# Antibody substitutions against a JAB domain-containing protein

The target is a JAB domain-containing protein from candidate division MSBL1.

Target sequence: MGKKMKVFFKDKVWKKMRKVSKDEFPNEAASLLVGRKKNEVFKVEKMIEAKNSQRSRISFQIDPQFLVDTLDKFEGMDMELIGFYHSHPNLHAFVSERDEKFMKLWPSRVWVIGGTDDRGEVTEVRAFVWRDGVEGVNVESKA

Starting antibody Fv, numbered sequentially along each chain: VH: EVQLVESGGGLVKPGGSLKLSCTASGFTFSFNDMSWVRQTPEKRLEWVAFISYDGSEKYYPDTVKGRFTISRDNAENTLYLQMSSLKSEDTAIYYCARLRIRILEYWGLGTTLTVSS VL: DIQMTQSPSSLSASLGGRVTITCKASQDIDDFLAWYQHKPGKGPRLLIHYADLLQPGIPSRFSGSGSGRDYSFSISNLEPEDVATYYCLQVYDLFSFGAGTKLELK

Predicted complex (target, then binder):
């Protein structure tokens, strides 16, 4: 159709994403992505690590109070919650049923998923958005 | 402080049309998903429409789908609800609300639509 | 289509007392439930989100609990300003409100 949406990571944020994923291995890492969305581009300015502790069987792992606190922290700073990151330890970066359900609750926010190897190194990064279904998003970073 | 001010309500005959407006202030409007919710004369609350912060996604319940259109103008900090093919059961107080963490976090005072012959 | 069954439809209680309102969902909603207070001439006010998290500025005499399909909302130490109608809202799949509970003081 038209131009595919993009998510852009600053080098610092890109490196943080990989480090957090490795540090949390073998557990899922989870983070909030804060920045700006303009002209089909999500520009990630900050990644705020959410402790992905033992939750029972709930479909997403991000604490609602942490979300509120994060939104309050960035109030008035010309940045917003534009997306989410989580890792899939020793798995590919794919949209699970749980992920899809959560994506549907947050339309027009980018979902970035990092697949890792069996040592926690990020080997695959994919991004998605809910727009009348799961739609792929191009991932870009500065070297 | 957050403020949401609805306007445009009135008396309309069945089959008619009306456009509601909601002006927002005290927060960055373009960062927030928004909804319209109505209170019927029976004091029931019914969700009517949702629009994402960037305007790209819109959701409606079956009761209004095809008749109501939600829209927003982020440059003017304004939310709209275009209603057509109005029925007597659309009579209600209409509220706009901003969403935080997917919850209807803050609501306006409402504007009244009466659909009567 | 998630339906919310709210009980009771009305309540009468004394100042300083305690009341409890319940909502039952037609399916598991994973704590995606909020409670609202609504007074005539005003917009609804969010009291509790995610089943049991008190909104900032809301007195601690308001509380929520529950999980799965079954949720409760309580007000302790009732005050005159608590006269209102209370609603639950599920946000697990779109939005569905309970029918409301009208609270009056004796």
């Amino acid at each position: 159709m038209g131009k595919k949406m993009k998510v852009f990571f600053k080098d610092k944020v890109w490196k943080k994403m990989r480090k957090v994923s490795k540090d949390e291995f073998p557990n899922e890492a989870a983070s909030l992505l804060v920045g700006r969305k303009k002209n089909e581009v999500f520009k990630v300015e900050k990644m705020i690590e959410a402790k992905n502790s033992q939750r029972s069987r709930i479909s997403f792992q991000i604490d609602p109070q942490f979300l509120v606190d994060t939104l309050d922290k960035f109030e008035g700073m010309d940045m917003e919650l534009i997306g989410f990151y989580h890792s899939h330890p020793n798995l590919h970066a794919f949209v699970s049923e749980r992920d899809e359900k959560f994506m549907k609750l947050w339309p027009s926010r980018v979902w970035v998923i990092g697949g890792t190897d069996d040592r926690g190194e990020v080997t695959e990064v994919r991004a998605f958005v809910w727009r009348d279904g799961v739609e792929g998003v191009n991932v870009e970073s500065k070297a | 402080e957050v403020q949401l001010v609805e306007s445009g309500g009135g008396l309309v005959k069945p089959g008619g049309s009306l456009k509601l407006s909601c002006t927002a202030s005290g927060f960055t409007f373009s960062f927030n998903d928004m909804s319209w919710v109505r209170q019927t004369p029976e004091k029931r609350l019914e969700w009517v429409a949702f629009i994402s912060y960037d305007g790209s996604e819109k959701y409606y319940p079956d009761t209004v789908k095809g008749r109501f259109t939600i829209s927003r103008d982020n440059a003017e900090n304004t939310l709209y609800l275009q209603m057509s093919s109005l029925k007597s059961e659309d009579t209600a107080i209409y509220y706009c609300a901003r969403l935080r963490i997917r919850i209807l976090e803050y609501w306006g005072l409402g504007t009244t639509l009466t659909v009567s012959s | 289509d998630i339906q919310m069954t709210q009980s009771p439809s009305s309540l009468s209680a004394s100042l300083g007392g305690r009341v409890t309102i319940t909502c039952k969902a037609s399916q598991d909603i994973d704590d995606f439930l909020a409670w609202y207070q609504h007074k005539p001439g005003k917009g609804p006010r969010l009291l509790i989100h995610y089943a049991d998290l008190l909104q900032p500025g809301i007195p601690s005499r308001f509380s929520g609990s529950g999980s799965g399909r079954d949720y409760s909302f309580s007000i302790s130490n009732l005050e005159p300003e608590d006269v209102a109608t209370y609603y639950c809202l599920q946000v697990y799949d779109l939005f569905s409100f309970g029918a409301g509970t009208k609270l009056e003081l004796k």

Every structure and binding outcome described here is computed rather than measured.

1. Q: Does VH D33Y make the antibody stick better to the target? A: No, it is predicted to make binding far worse. VH D33, in CDR-H1, forms a salt bridge with target R109, and the tyrosine variant has no reliable modelled placement. Losing the negative charge and adding a bulky ring could both contribute. The starting design remains the running best.

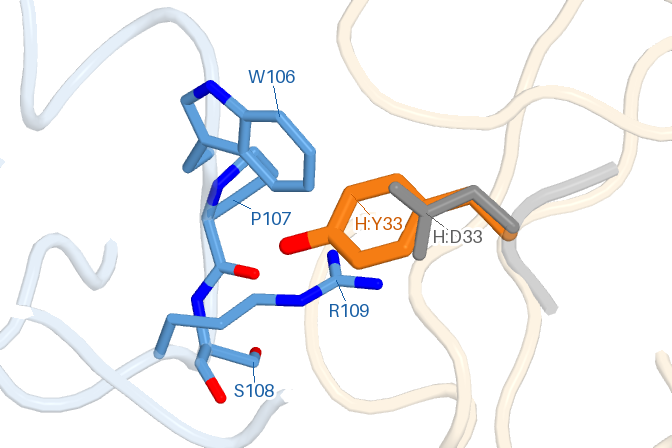
VH D33Y laid onto the earlier design's pose, with the old side chain gray, the new one orange, and target W106, P107, S108 and R109 blue. Throughout, dashed lines are the polar contacts of just the one model drawn; some don't hold up in repeat predictions, and the text doesn't count them.

2. Q: Evaluate VH E57L: better binder, worse binder, or equivalent? A: Predicted to be about equivalent. In CDR-H2, glutamate rests against target P107 and R131 and hydrogen-bonds to the backbone of target D132. Leucine keeps the packing and trades the bond for contact with target W130, while VH R102 loses contact with target W106. The gains and losses may cancel, and glutamate stays.

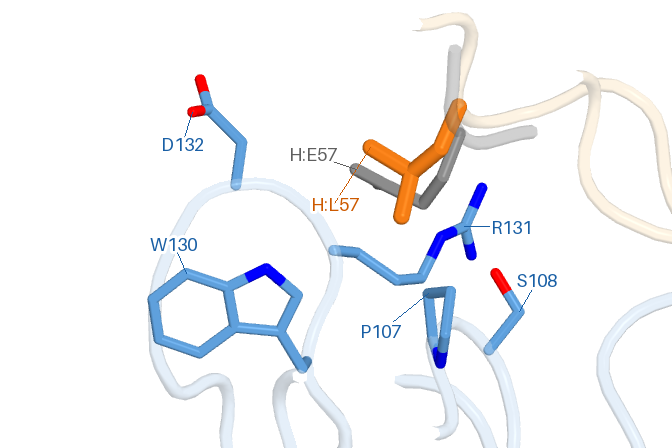
VH E57L beside target P107, W130, R131 and D132.

3. Q: After VH S52Y + VH R100N, how well does the antibody bind? A: Probably far less well, so neither substitution is kept. VH S52 in CDR-H2 only grazes target P107 and S108, whereas VH R100 in CDR-H3 lies against target L71 and forms a salt bridge with target D72. The variant yields no dependable pose. Crowding by tyrosine or loss of the positive charge could be responsible, but this round cannot separate them.

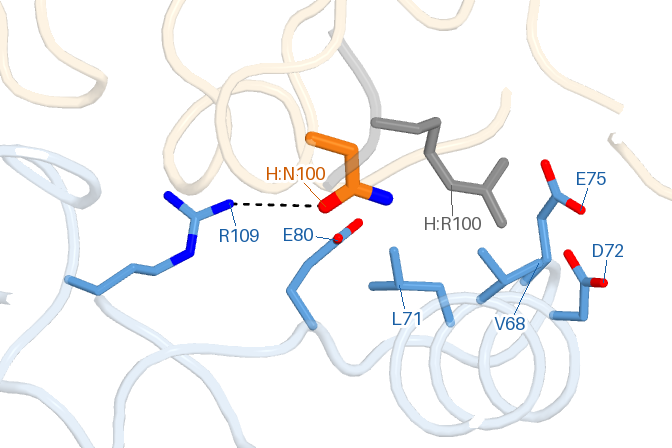
VH R100N with target V68, L71, D72 and E75.

4. Q: Does VH F31L strengthen binding? A: No, predicted binding is far worse, and phenylalanine stays. Its ring, in CDR-H1, lies against target D78, M79 and E80. Leucine is also hydrophobic, though branched rather than flat, yet the variant cannot be placed with confidence. The contacts do not explain so large a loss.

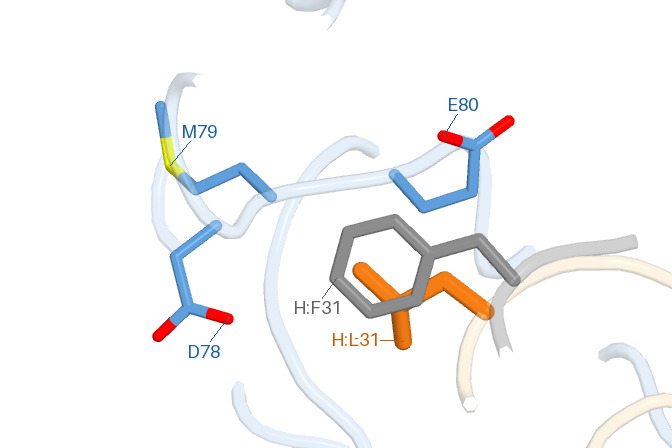
VH F31L beside target D78, M79 and E80.

5. Q: Is VH S52G better, worse, or equivalent? A: It gives a far worse predicted binder and is set aside. Although serine makes only slight contact with target P107 and S108, the glycine variant has no convincing bound arrangement. Glycine may loosen CDR-H2, whose neighbouring residues engage the target.

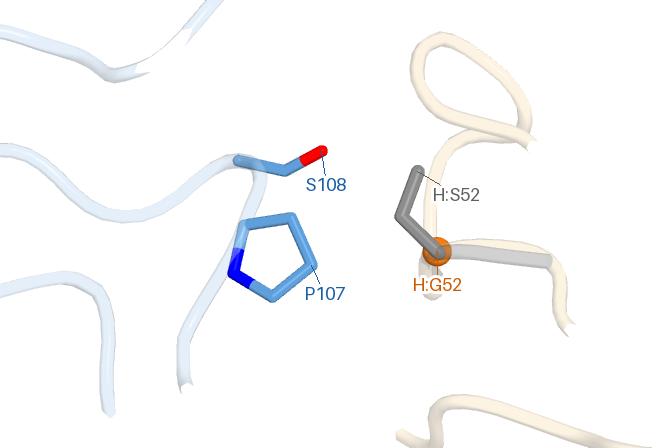
VH S52G next to target P107 and S108.

6. Q: How well does the antibody bind after VL V91N? A: Probably about as well as before. Valine in CDR-L3 just brushes target L105, and asparagine finds no lasting partner on the target. Elsewhere, VH S52 gains a hydrogen bond to target S108. VL position 91 seems to contribute little directly, and the running best is unchanged.

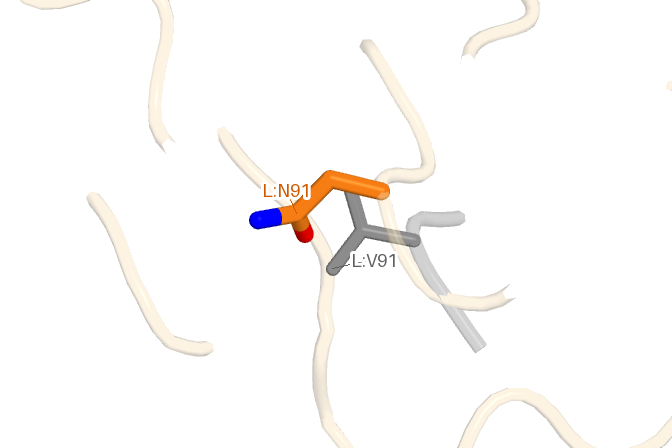
VL V91N, with no target residue close enough to be drawn.

7. Q: Does VH F31I + VH S52D help the antibody stick? A: No, computed binding is far worse, and both are dropped. Isoleucine replaces the ring that meets target D78, M79 and E80, while aspartate brings a charge to the position beside target P107 and S108. No trustworthy pose emerges. Burying that charge could be costly, but neither substitution is tested alone.

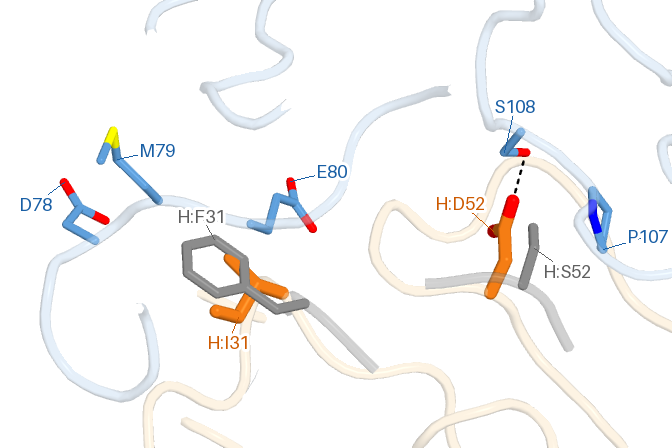
VH F31I + VH S52D with target D78, M79, E80, P107 and S108.

8. Q: Evaluate VH R102I: better, worse, or equivalent? A: A better predicted binder, and the new running best. In CDR-H3, arginine contacts target L105 and W106 and hydrogen-bonds to the L105 backbone. Isoleucine keeps the packing without that bond. VH Y59 gains a hydrogen bond to the backbone of target K104, while VL Y92 loses one to target K101. A compact, uncharged side chain may suit this hydrophobic patch better.

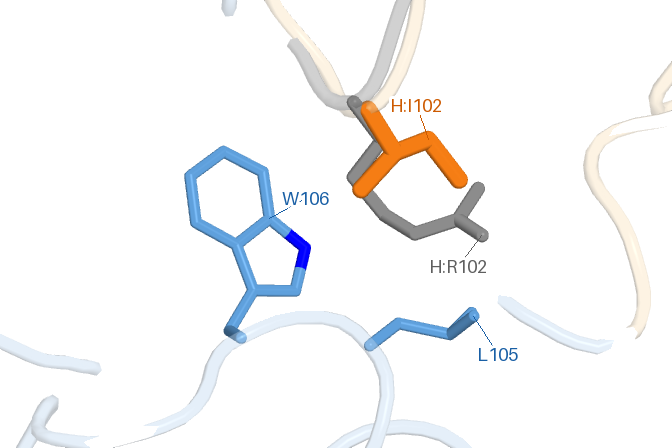
VH R102I beside target L105 and W106.

9. Q: After VL D30R + VL L53G, how well does the antibody bind? A: Probably better than before, so both join VH R102I in the running best. In CDR-L1, aspartate skims target S59, while the new arginine sits near the similarly charged target R98. In CDR-L2, glycine gives up leucine's contact with target P64. These contacts do not explain the gain, and neither substitution can take the credit alone.

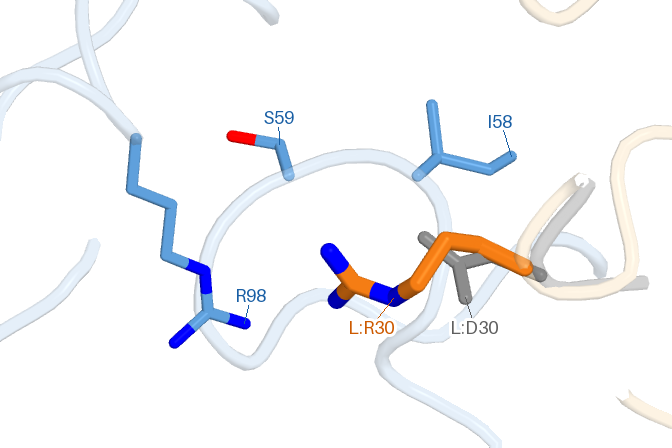
VL D30R with target I58, S59 and R98.

10. Q: Does VH Y59K + VL L54I improve binding? A: No, it is predicted to make binding worse, and neither is kept. VH Y59 in CDR-H2 hydrogen-bonds to target W130 and the target K104 backbone. Lysine keeps only the backbone bond, and VH E57 loses its packing against target R131. VL position 54 hardly reaches target Q65 with either residue. The contacts point toward the VH substitution, though it is not isolated.

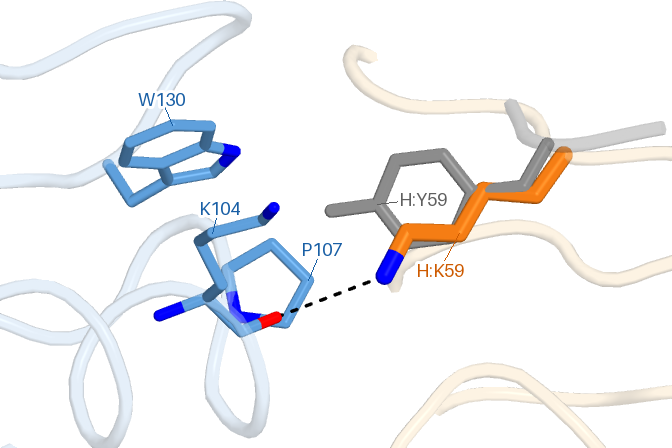
VH Y59K near target K104, P107 and W130.

11. Q: Is VH R100F better, worse, or equivalent? A: Far worse in the prediction, so arginine stays. Phenylalanine could in principle cover target L71, but it cannot replace the salt bridge to target D72, and the variant's placement is uncertain. Together with round 3, this suggests that the site favors a long, positively charged side chain.

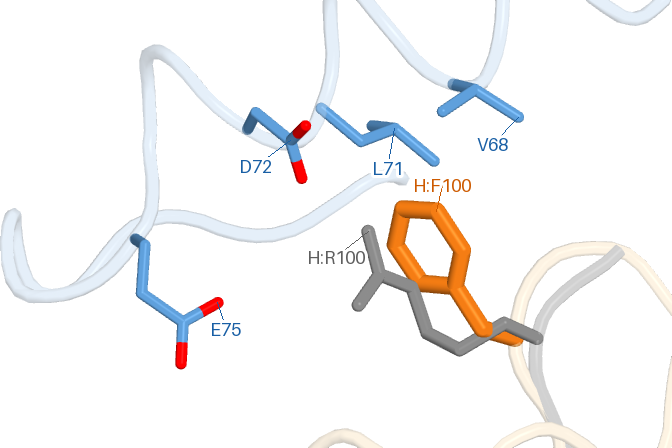
VH R100F with target V68, L71, D72 and E75.

12. Q: How well does the antibody bind with VH Y59W? A: Probably about as well as before, and tyrosine is retained. Tryptophan gives up the hydrogen bonds to target K104 and W130 and leans on target P107, which VH S52 no longer packs against. Ring packing may compensate for the lost bonds, an option that lysine lacks in round 10.

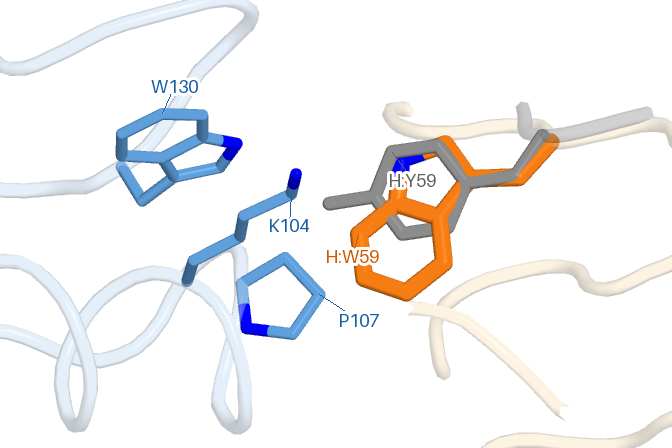
VH Y59W near target K104, P107 and W130.

13. Q: Does VH Y53F make the antibody stick better? A: No, modelled binding is worse, so tyrosine stays. Either ring at this CDR-H2 position lies against target K37, S108 and R109, but the hydrogen bond to the S108 backbone disappears with phenylalanine. Since the two residues differ only by a hydroxyl, that bond is the likely reason.

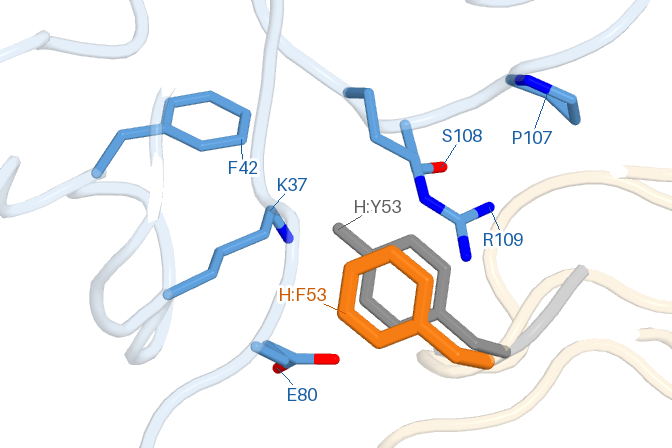
VH Y53F among target K37, F42, S108 and R109.

14. Q: Evaluate VH D33W: better, worse, or equivalent? A: A far worse predicted binder, and it is not carried forward. Tryptophan cannot form aspartate's salt bridge with target R109, and no credible pose results. This echoes round 1, but both replacements are large and neutral, so the effects of charge and size remain entangled.

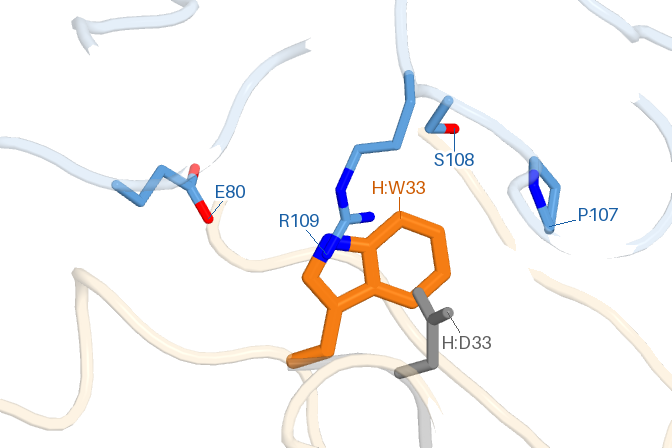
VH D33W with target E80, P107, S108 and R109.

15. Q: After VH I102H, how well does the antibody bind? A: Probably better than before, and histidine enters the running best. Like isoleucine, it rests on target L105, but it also restores the hydrogen bond to that residue's backbone. Histidine may offer arginine's bonding ability with less length and usually no charge. The gain comes despite a lost salt bridge between VH R98 and target E75.

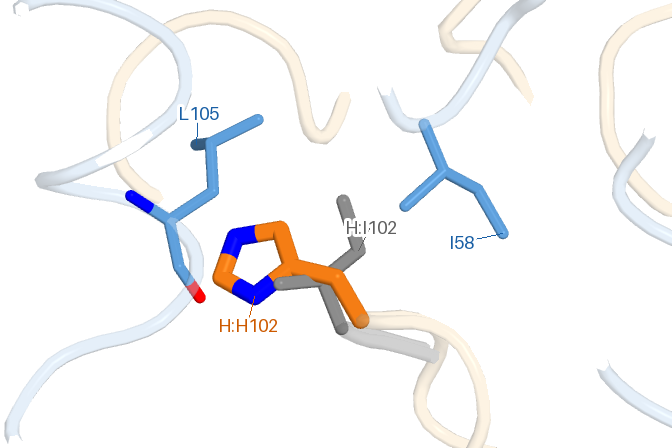
VH I102H beside target I58 and L105.

16. Q: Does VH F31S tighten binding? A: No, predicted binding stays roughly where it was, and phenylalanine is kept. Serine exchanges the ring's packing against target M79 and E80 for a hydrogen bond to target E80. The site may accept either a flat ring or a small hydrogen-bond donor. Leucine and isoleucine are neither, although their rounds use an earlier design and isoleucine comes with another substitution.

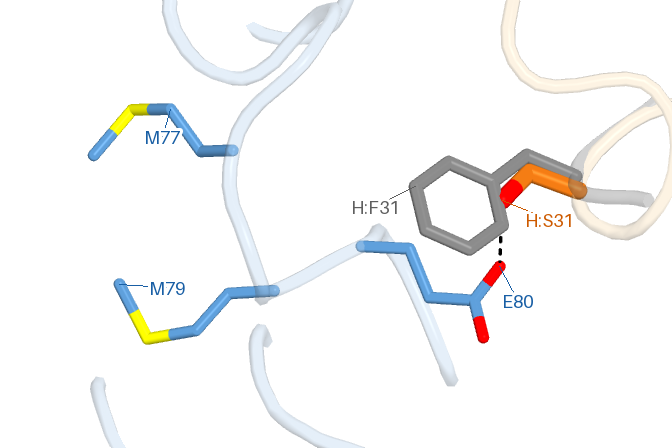
VH F31S beside target M77, M79 and E80.

17. Q: Is VH H102F better, worse, or equivalent? A: Far worse by prediction, so histidine stays. Phenylalanine keeps contact with target L105 and also reaches target F102 and W106, but loses the hydrogen bond to the L105 backbone. That loss is unlikely to be the whole story, since isoleucine also lacks the bond and outperforms arginine. The larger rigid ring may fit poorly, though the contacts do not establish this.

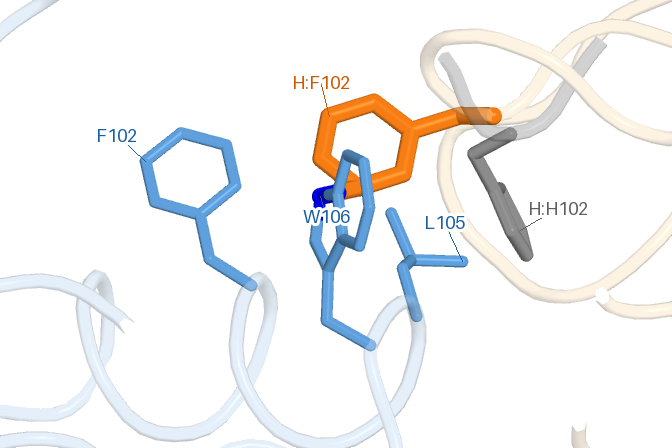
VH H102F with target F102, L105 and W106.

The overall best comes from round 15 and carries VH R102H + VL D30R + VL L53G relative to the start. It is predicted to bind far better than the starting design, with a confidently modelled interface.

Its sequence: VH: EVQLVESGGGLVKPGGSLKLSCTASGFTFSFNDMSWVRQTPEKRLEWVAFISYDGSEKYYPDTVKGRFTISRDNAENTLYLQMSSLKSEDTAIYYCARLRIHILEYWGLGTTLTVSS VL: DIQMTQSPSSLSASLGGRVTITCKASQDIRDFLAWYQHKPGKGPRLLIHYADGLQPGIPSRFSGSGSGRDYSFSISNLEPEDVATYYCLQVYDLFSFGAGTKLELK

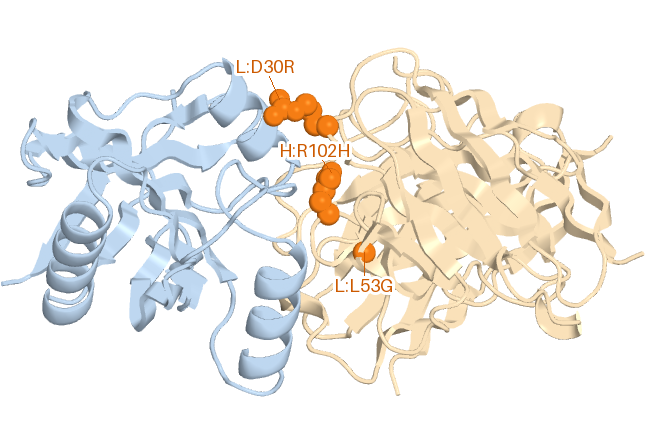
The whole final complex, with the target pale blue, the antibody pale orange and the side chains that differ from the start as orange spheres.

What does this target want from a binder? The predictions favor close engagement of its stretch from K104 to R109. That means a small acidic residue at VH 33 facing target R109, serine at VH 52, and tyrosine at VH 53 to bond with the target S108 backbone. VH 59 accepts tyrosine or tryptophan. At VH 102, histidine does best of the residues tried, combining packing and a backbone hydrogen bond at target L105.

On the target helix bearing L71 and D72, the predictions favor arginine at VH 100. The modelled interface also includes VH I101 against target L67 and V68, and VH D54 paired with target K37, though neither position is varied. VL R30 and VL G53 are favored as a pair, for unclear reasons. There is some latitude in serine at VH 31, leucine at VH 57 and asparagine at VL 91.

The predictions argue against bulky aromatics at VH 33, phenylalanine at VH 53, 100 or 102, glycine at VH 52 and leucine at VH 31. Overall, they favor keeping the salt bridges to target R109 and D72 and the bonds to the target S108 and L105 backbones over trading them for hydrophobic surface.